The binder covers a mostly helical surface of a DUF1617 domain-containing protein from Lysinibacillus. Nonpolar patches lie among amide and charged side chains, and a loop bearing aromatic residues completes the site.

Target sequence: MKIKNKDILNTHKILYDLKLKGKASRLRSRFNRLLQQHYNNVIQPEEFELRKQYATKDEQGEIIYDEKGNFKASVDYVNEIDMLMEEYFHIDLNEANKEMLLTITHLFLDEELITVSGELAETYDLVCSQFEHVYNFYELNNEKIN

Starting minibinder, 74 residues: MKKTITPEELEELQKIVGFKFKPETIPPEFLRIGYELMKAARKKDKKRFEELKERSKGSSMLKFVITVLEKQAQ

The two are predicted to dock like this:
Amino acid sequence: MKIKNKDILNTHKILYDLKLKGKASRLRSRFNRLLQQHYNNVIQPEEFELRKQYATKDEQGEIIYDEKGNFKASVDYVNEIDMLMEEYFHIDLNEANKEMLLTITHLFLDEELITVSGELAETYDLVCSQFEHVYNFYELNNEKIN
Amino acid sequence: MKKTITPEELEELQKIVGFKFKPETIPPEFLRIGYELMKAARKKDKKRFEELKERSKGSSMLKFVITVLEKQAQ
Repeated sequence: MKIKNKDILNTHKILYDLKLKGKASRLRSRFNRLLQQHYNNVIQPEEFELRKQYATKDEQGEIIYDEKGNFKASVDYVNEIDMLMEEYFHIDLNEANKEMLLTITHLFLDEELITVSGELAETYDLVCSQFEHVYNFYELNNEKIN
Repeated sequence: MKKTITPEELEELQKIVGFKFKPETIPPEFLRIGYELMKAARKKDKKRFEELKERSKGSSMLKFVITVLEKQAQ
């Protein structure tokens, strides 16, 4: 399955706010840990590198900050960040992930469990499509006799 | 506006985000703006909140903080 970088924190929030017990809570937390790790280890460092690349620098090579503490970012910086946010985080549909991903699928597709609006609702719609694909993949890999 | 947030201010911001993101890869001004967004929302200072939103462009953390704070304002 795949989730756009711009949807990582929203997906985390939707799942984080669910009141869950036992194994469902542990599997939700495991999935959210994958989202946290991607944000911390990929998204944030790439934003940092884009800032270093596009920020105006002094003669020592240090980023120039204005008196309000803002660095001087170009339109190119904002565009590069927007492009980064359209890239995907990929989660493998392997046997190790099956129980976790099917559990999250049931949580997302339960119309009585999740209530969202605004930008969270846009994320919800996209991620629901991804979890429908997750369900079909694992069910198609299980023969009818299994 | 202060350039550097305190450890206590950072902890409040991480609570809004819902996990302990790594602050060292985030510009100090974005961390400050994130805390100031929280203050403006708490005071219902709409004008200040909108001004801070304009300064938040290019930060995935700040965009998310804005989303959460706007939801909580209901």

All structures and binding changes here come from computational prediction, with nothing measured in the lab. Each swap is made in the template, the best binder so far.

## Trial 1: S60T

Binder S60, in helix 4, hydrogen bonds to target Y39 and E47 and touches M85. Our model suggests that S60T greatly hinders recognition, so the template stands. Threonine keeps those contacts and adds target I43, while binder T25 leaves target Q44. The extra methyl may crowd the site in this template, though the contacts hardly explain so large a loss.

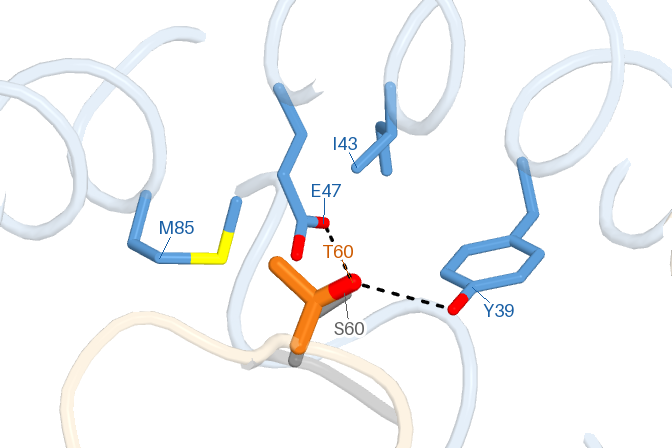
S60T, with the old side chain in gray, the new in orange, and target Y39, I43, E47 and M85 in blue. The close-ups each come from a single predicted structure, whose polar contacts are dashed; the discussion ignores those that don't recur across predictions.

## Trial 2: E29Q

Binder E29, in helix 2, lies against target loop residues Y65, G69, N70 and F71. Predicted binding after E29Q is about the same, and glutamate stays. Glutamine touches only N70, suggesting that the charge and the other contacts add little.

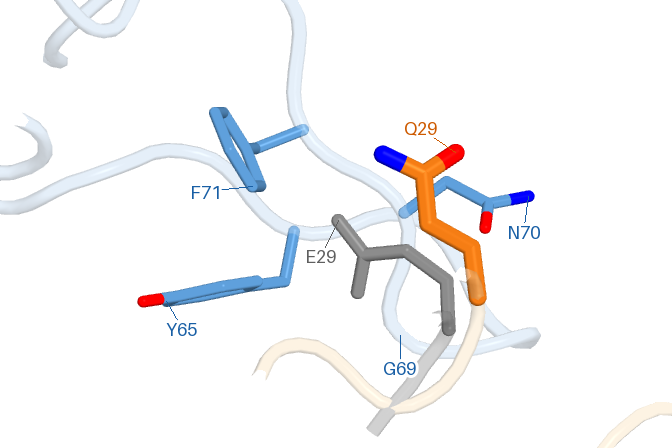
E29Q beside target Y65, G69, N70 and F71.

## Trial 3: F64Y

F64Y adds a hydroxyl to a helix 4 ring resting on target L9, N10 and K13. This binder is predicted to bind far more weakly than the template and is dropped. Tyrosine has the same neighbors but gains no hydrogen bond to the target, so the cost may lie in burying an unpaired polar group.

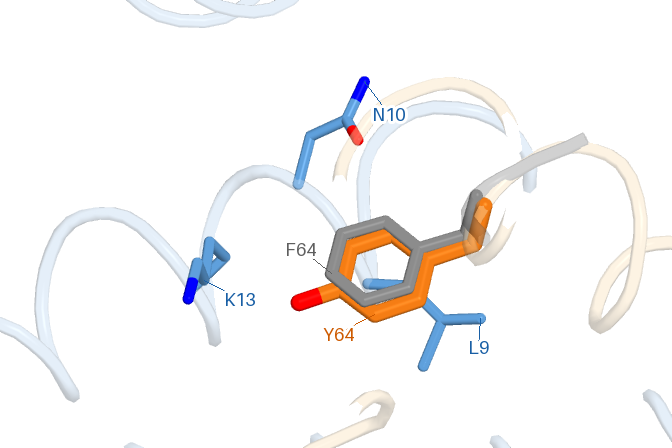
F64Y against target L9, N10 and K13.

## Trial 4: F21Y

Binder loop residue F21 only grazes target Y39, N40 and Q44. Our model suggests that F21Y enhances recognition, and it enters the template. Tyrosine settles against Y39, and binder K20 and T25 gain backbone hydrogen bonds to target N40 and Q44, respectively, while binder K22 loses its bond to Q44. The whole loop probably sits better.

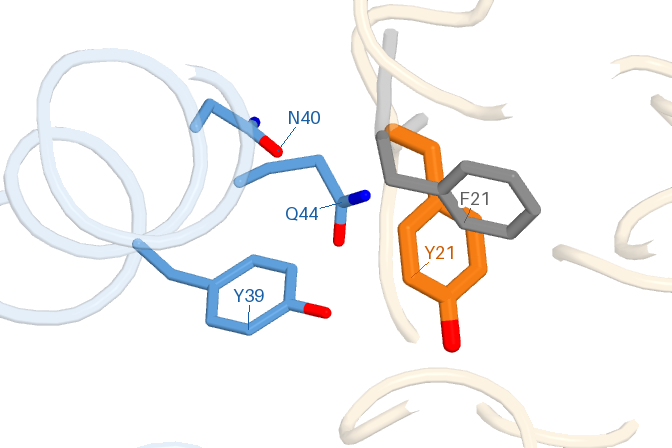
F21Y near target Y39, N40 and Q44.

## Trial 5: I33T

Binder I33, in helix 2, makes no consistent contact with the target. Computed binding after I33T is essentially unchanged, so isoleucine remains. Threonine does not engage the target either, which probably explains the indifference.

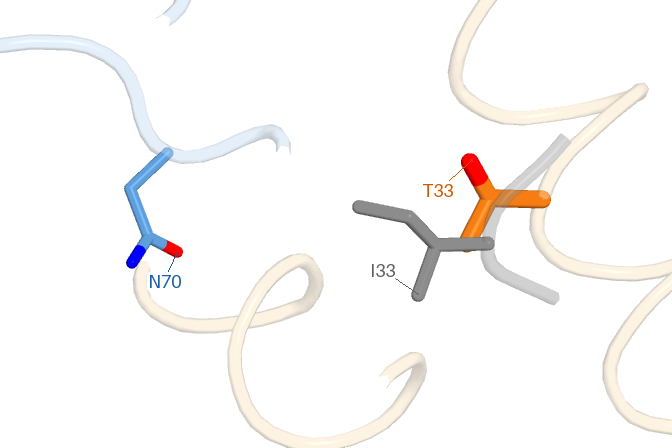
I33T shown with target N70.

## Trial 6: G58H

G58H puts a side chain on a loop glycine whose contact is a backbone hydrogen bond to target Y77. This binder is expected to bind more strongly than the template and replaces it. Histidine gives up that bond but lies against target F71, A73 and Y77. Its ring plausibly covers an aromatic patch that glycine leaves bare.

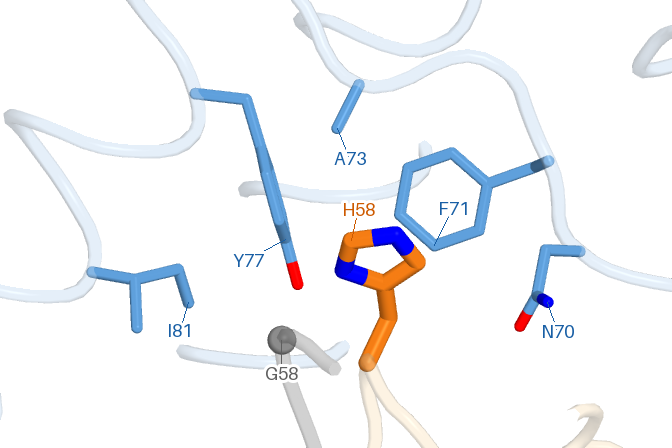
G58H among target N70, F71, A73, Y77 and I81.

## Trial 7: V68M

Binder V68, in helix 4, leans on target K13. Our model suggests that V68M hinders recognition, and valine stays. Methionine still touches K13, but neighboring binder T67 trades packing against target L120 for a hydrogen bond to E119, and binder T25 loses its backbone bond to target Q44. The longer side chain may nudge the binder out of position.

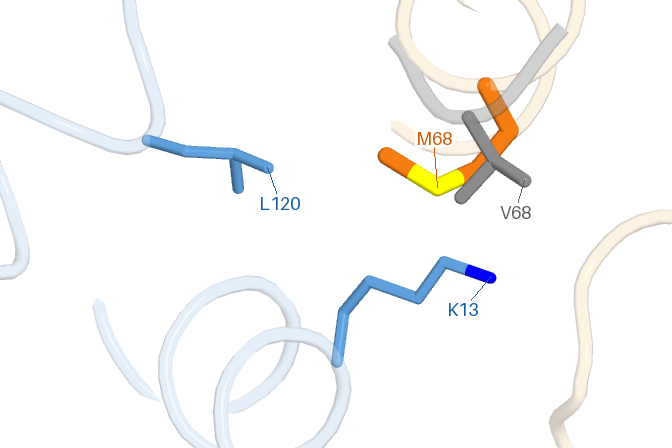
V68M beside target K13 and L120.

## Trial 8: T25N

Binder loop residue T25 makes a backbone hydrogen bond to target Q44 and touches P45. Modelled binding after T25N is much the same, leaving the template unchanged. Asparagine contacts both and bonds to the backbone of target N40, while binder K22 loses its own bond to N40. Gain and loss may cancel.

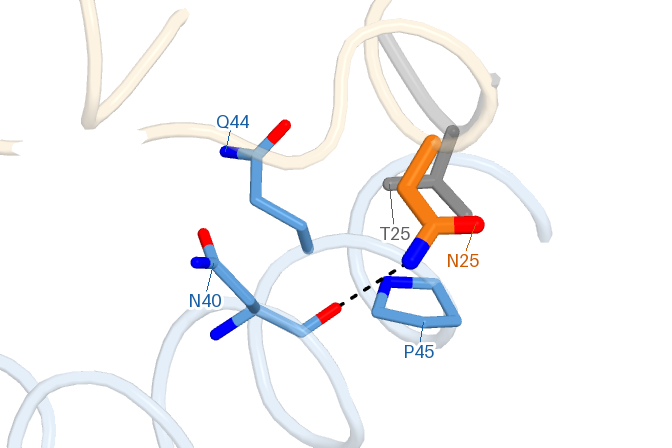
T25N near target N40, Q44 and P45.

## Trial 9: M61I

M61I alters a helix 4 residue that meets target Y39 through a backbone hydrogen bond. This binder is predicted to bind much more weakly than the template and is discarded. The bond survives, but binder Y21, K22 and T25 lose contacts with target Y39, N40 and P45, respectively. Branching close to the backbone may disturb the packing that supports this loop.

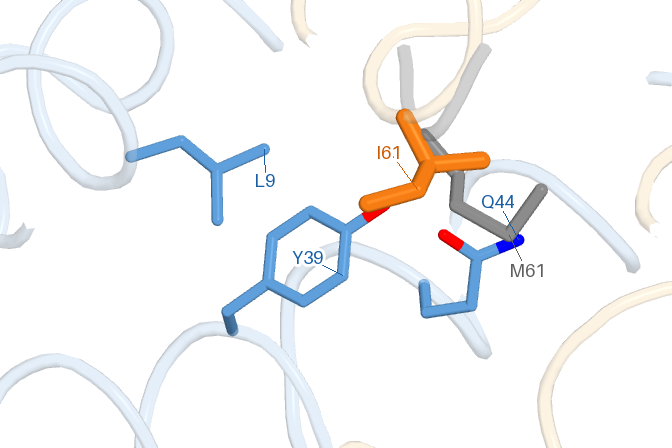
M61I with target L9, Y39 and Q44.

## Trial 10: F30D

In the template, binder F30 of helix 2 rests against target R51. Our model suggests that F30D improves recognition, and the swap is carried forward. Aspartate forms a salt bridge with R51, and binder E29 regains contact with target Y65. A complementary charge seems to suit this arginine better than a nonpolar ring does.

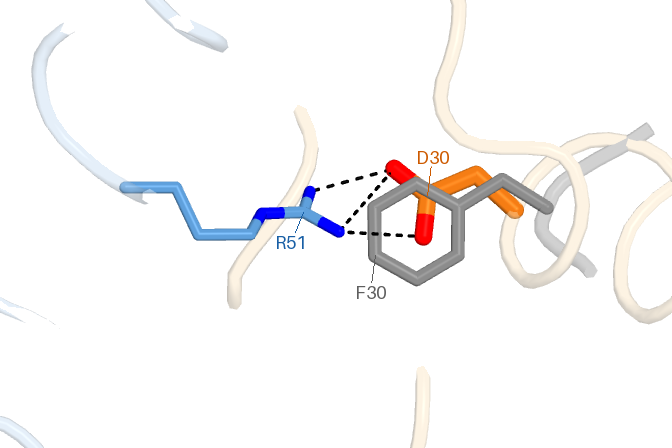
F30D facing target R51.

## Trial 11: S60T

Binder S60 now hydrogen bonds to target Y39 and E47, with a backbone bond to E47 as well. Predicted binding after S60T is about the same in this template, and serine is retained. Threonine keeps the E47 bonds and touches target M85, but both it and binder M61 lose their bonds to Y39. Unlike in trial 1, it does not press on target I43. The intervening swaps may together let the methyl fit differently, though none can be singled out.

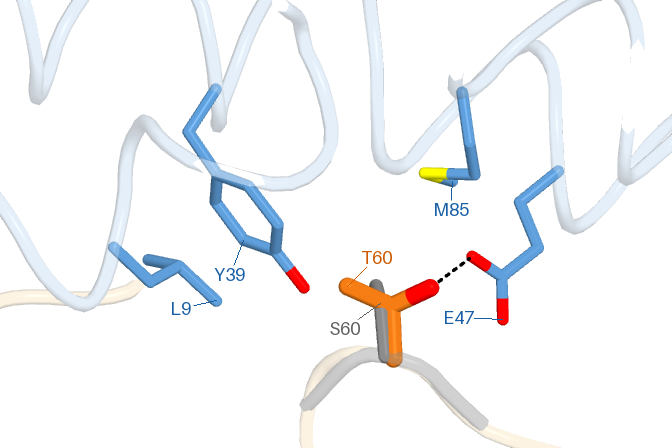
S60T among target L9, Y39, E47 and M85.

## Trial 12: R55M

R55M replaces a helix 3 arginine that lies along target K68 and hydrogen bonds to its backbone. This binder is expected to bind about as strongly as the template, which stands. Methionine keeps only the packing, so the hydrogen bond appears dispensable.

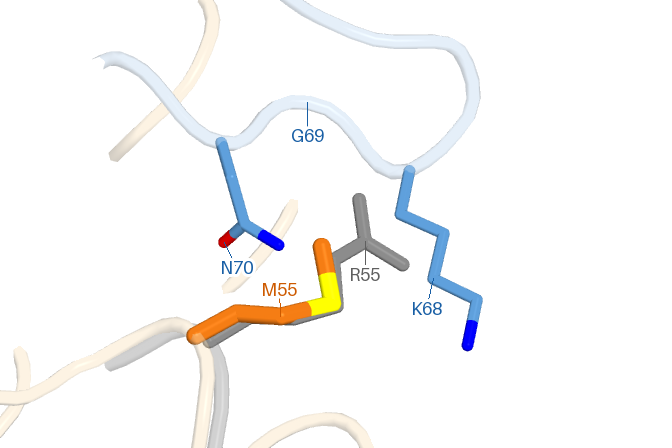
R55M beside target K68, G69 and N70.

## Trial 13: K71A

Binder K71, in helix 4, touches target L120. Our model suggests that K71A has little effect on recognition, and lysine stays. Alanine makes no lasting target contact, implying that this peripheral packing contributes little.

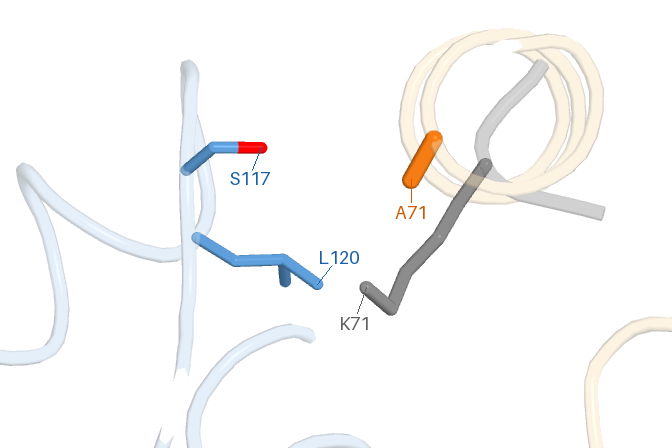
K71A near target S117 and L120.

## Trial 14: F64K

Binder F64 now sits against target L9 and K13. Computed binding after F64K is far weaker, so phenylalanine remains. Lysine keeps both neighbors and hydrogen bonds to target N10, but binder T67 and K71 lose packing against target E119 and L120, respectively. As with tyrosine, polarity seems unwelcome here, and a positive charge near target K13 may add to the cost.

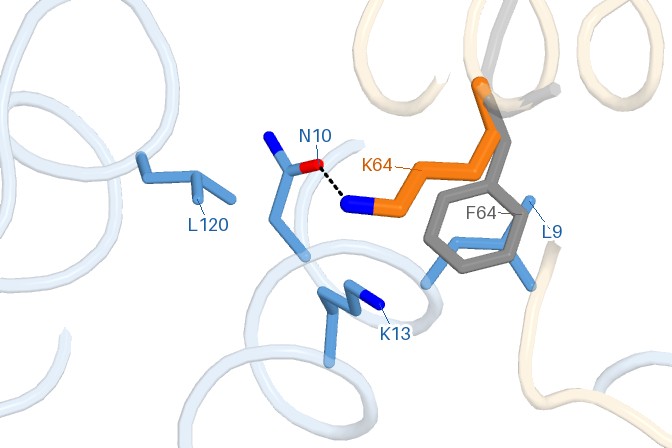
F64K with target L9, N10, K13 and L120.

## Trial 15: S59R

S59R lengthens a loop residue that only brushes target E47 and R51. This binder is predicted to bind about as well as the template and is not adopted. Arginine bonds to the backbone of target G69 and contacts F71, but it approaches the like charge of R51, and binder H58 loses contact with F71. These effects plausibly offset one another.

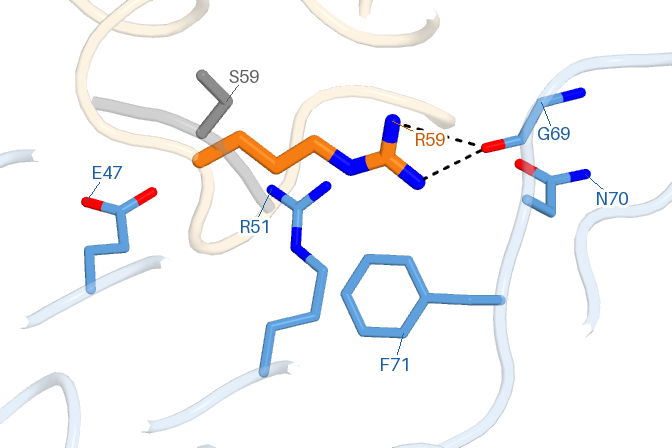
S59R among target E47, R51, G69, N70 and F71.

## Trial 16: S59N

S59N changes the same serine, at the fringe of target E47 and R51. Our model suggests that recognition is essentially unaffected, and the template holds. Asparagine scarcely reaches either residue, while binder H58 exchanges target F71 for V78, apparently an even trade.

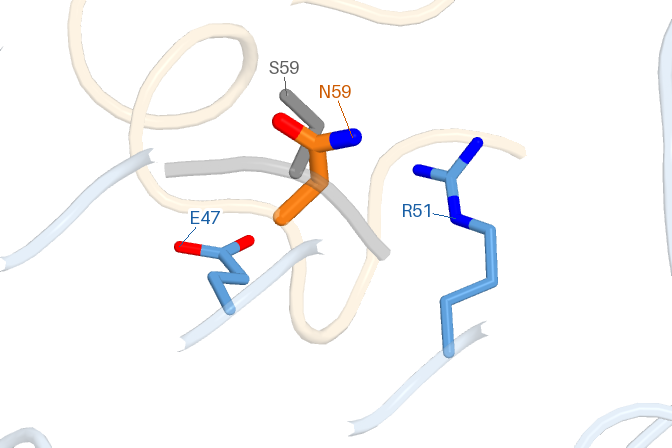
S59N near target E47 and R51.

## Trial 17: K20E

Binder loop residue K20 makes backbone hydrogen bonds to target Q36 and N40. Modelled binding after K20E is about the same, so lysine is kept. Both bonds persist, and the charge reversal probably matters little because the main chain does the work.

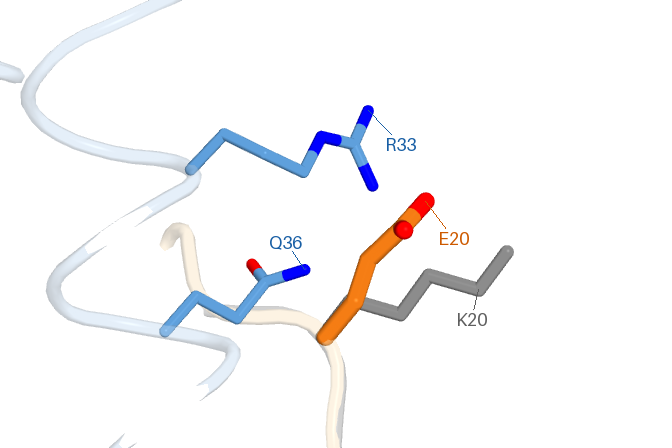
K20E beside target R33 and Q36.

## Trial 18: E29D

E29D shortens the helix 2 glutamate that now touches target Y65. This binder is expected to bind about as strongly as the template, which is retained. Aspartate has no stable target contact, again suggesting that this position bears little load.

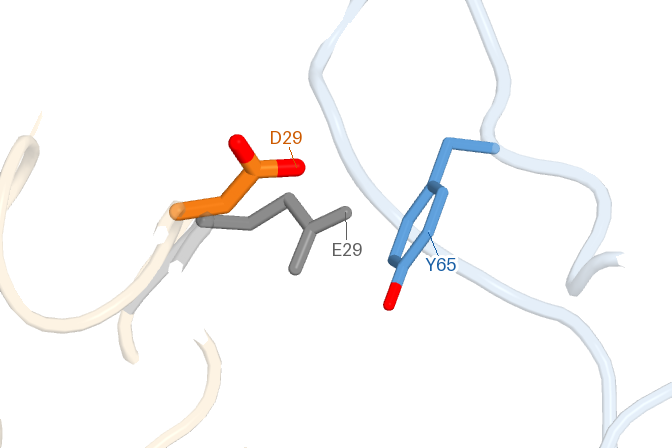
E29D shown with target Y65.

## What this target wants

The best design carries F21Y/F30D/G58H and is predicted to bind far more strongly than the starting binder, with a confidently modelled interface.

Final sequence: MKKTITPEELEELQKIVGFKYKPETIPPEDLRIGYELMKAARKKDKKRFEELKERSKHSSMLKFVITVLEKQAQ

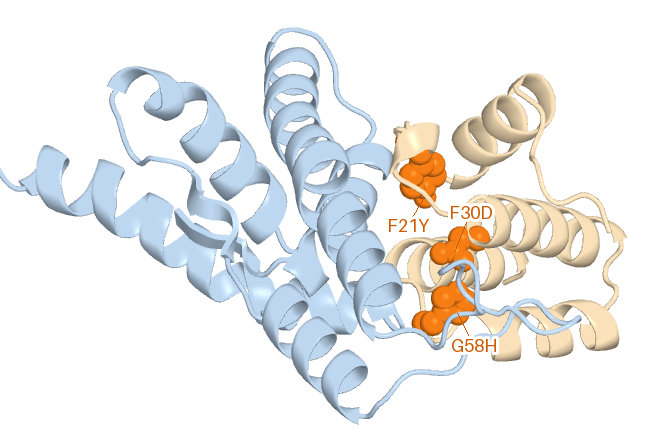
The final complex, with the target in pale blue, the binder in pale orange and the F21Y/F30D/G58H side chains as orange spheres.

The predictions favor tyrosine at binder position 21 against target Y39, aspartate at 30 paired with target R51, and a histidine ring at 58 on the patch around target F71. These build on contacts present from the start. Binder F64 lies against target L9 and K13, and binder S60 hydrogen bonds to target Y39 and E47. Binder F19, never swapped, sits among target L9, H12, Q36 and Y39.

The binder's helix 4 is the least forgiving region. There the predictions favor a nonpolar phenylalanine at 64 over tyrosine or lysine, an unbranched methionine at 61 over isoleucine, and a compact valine at 68 over methionine. Serine is the safer choice at 60, since threonine is very costly in one template and neutral in another. Binder positions 20, 25, 29, 33, 55, 59 and 71 tolerate the swaps tried, without predicted gain. The main things to avoid are added polarity, branching or bulk where helix 4 already fits closely against the target.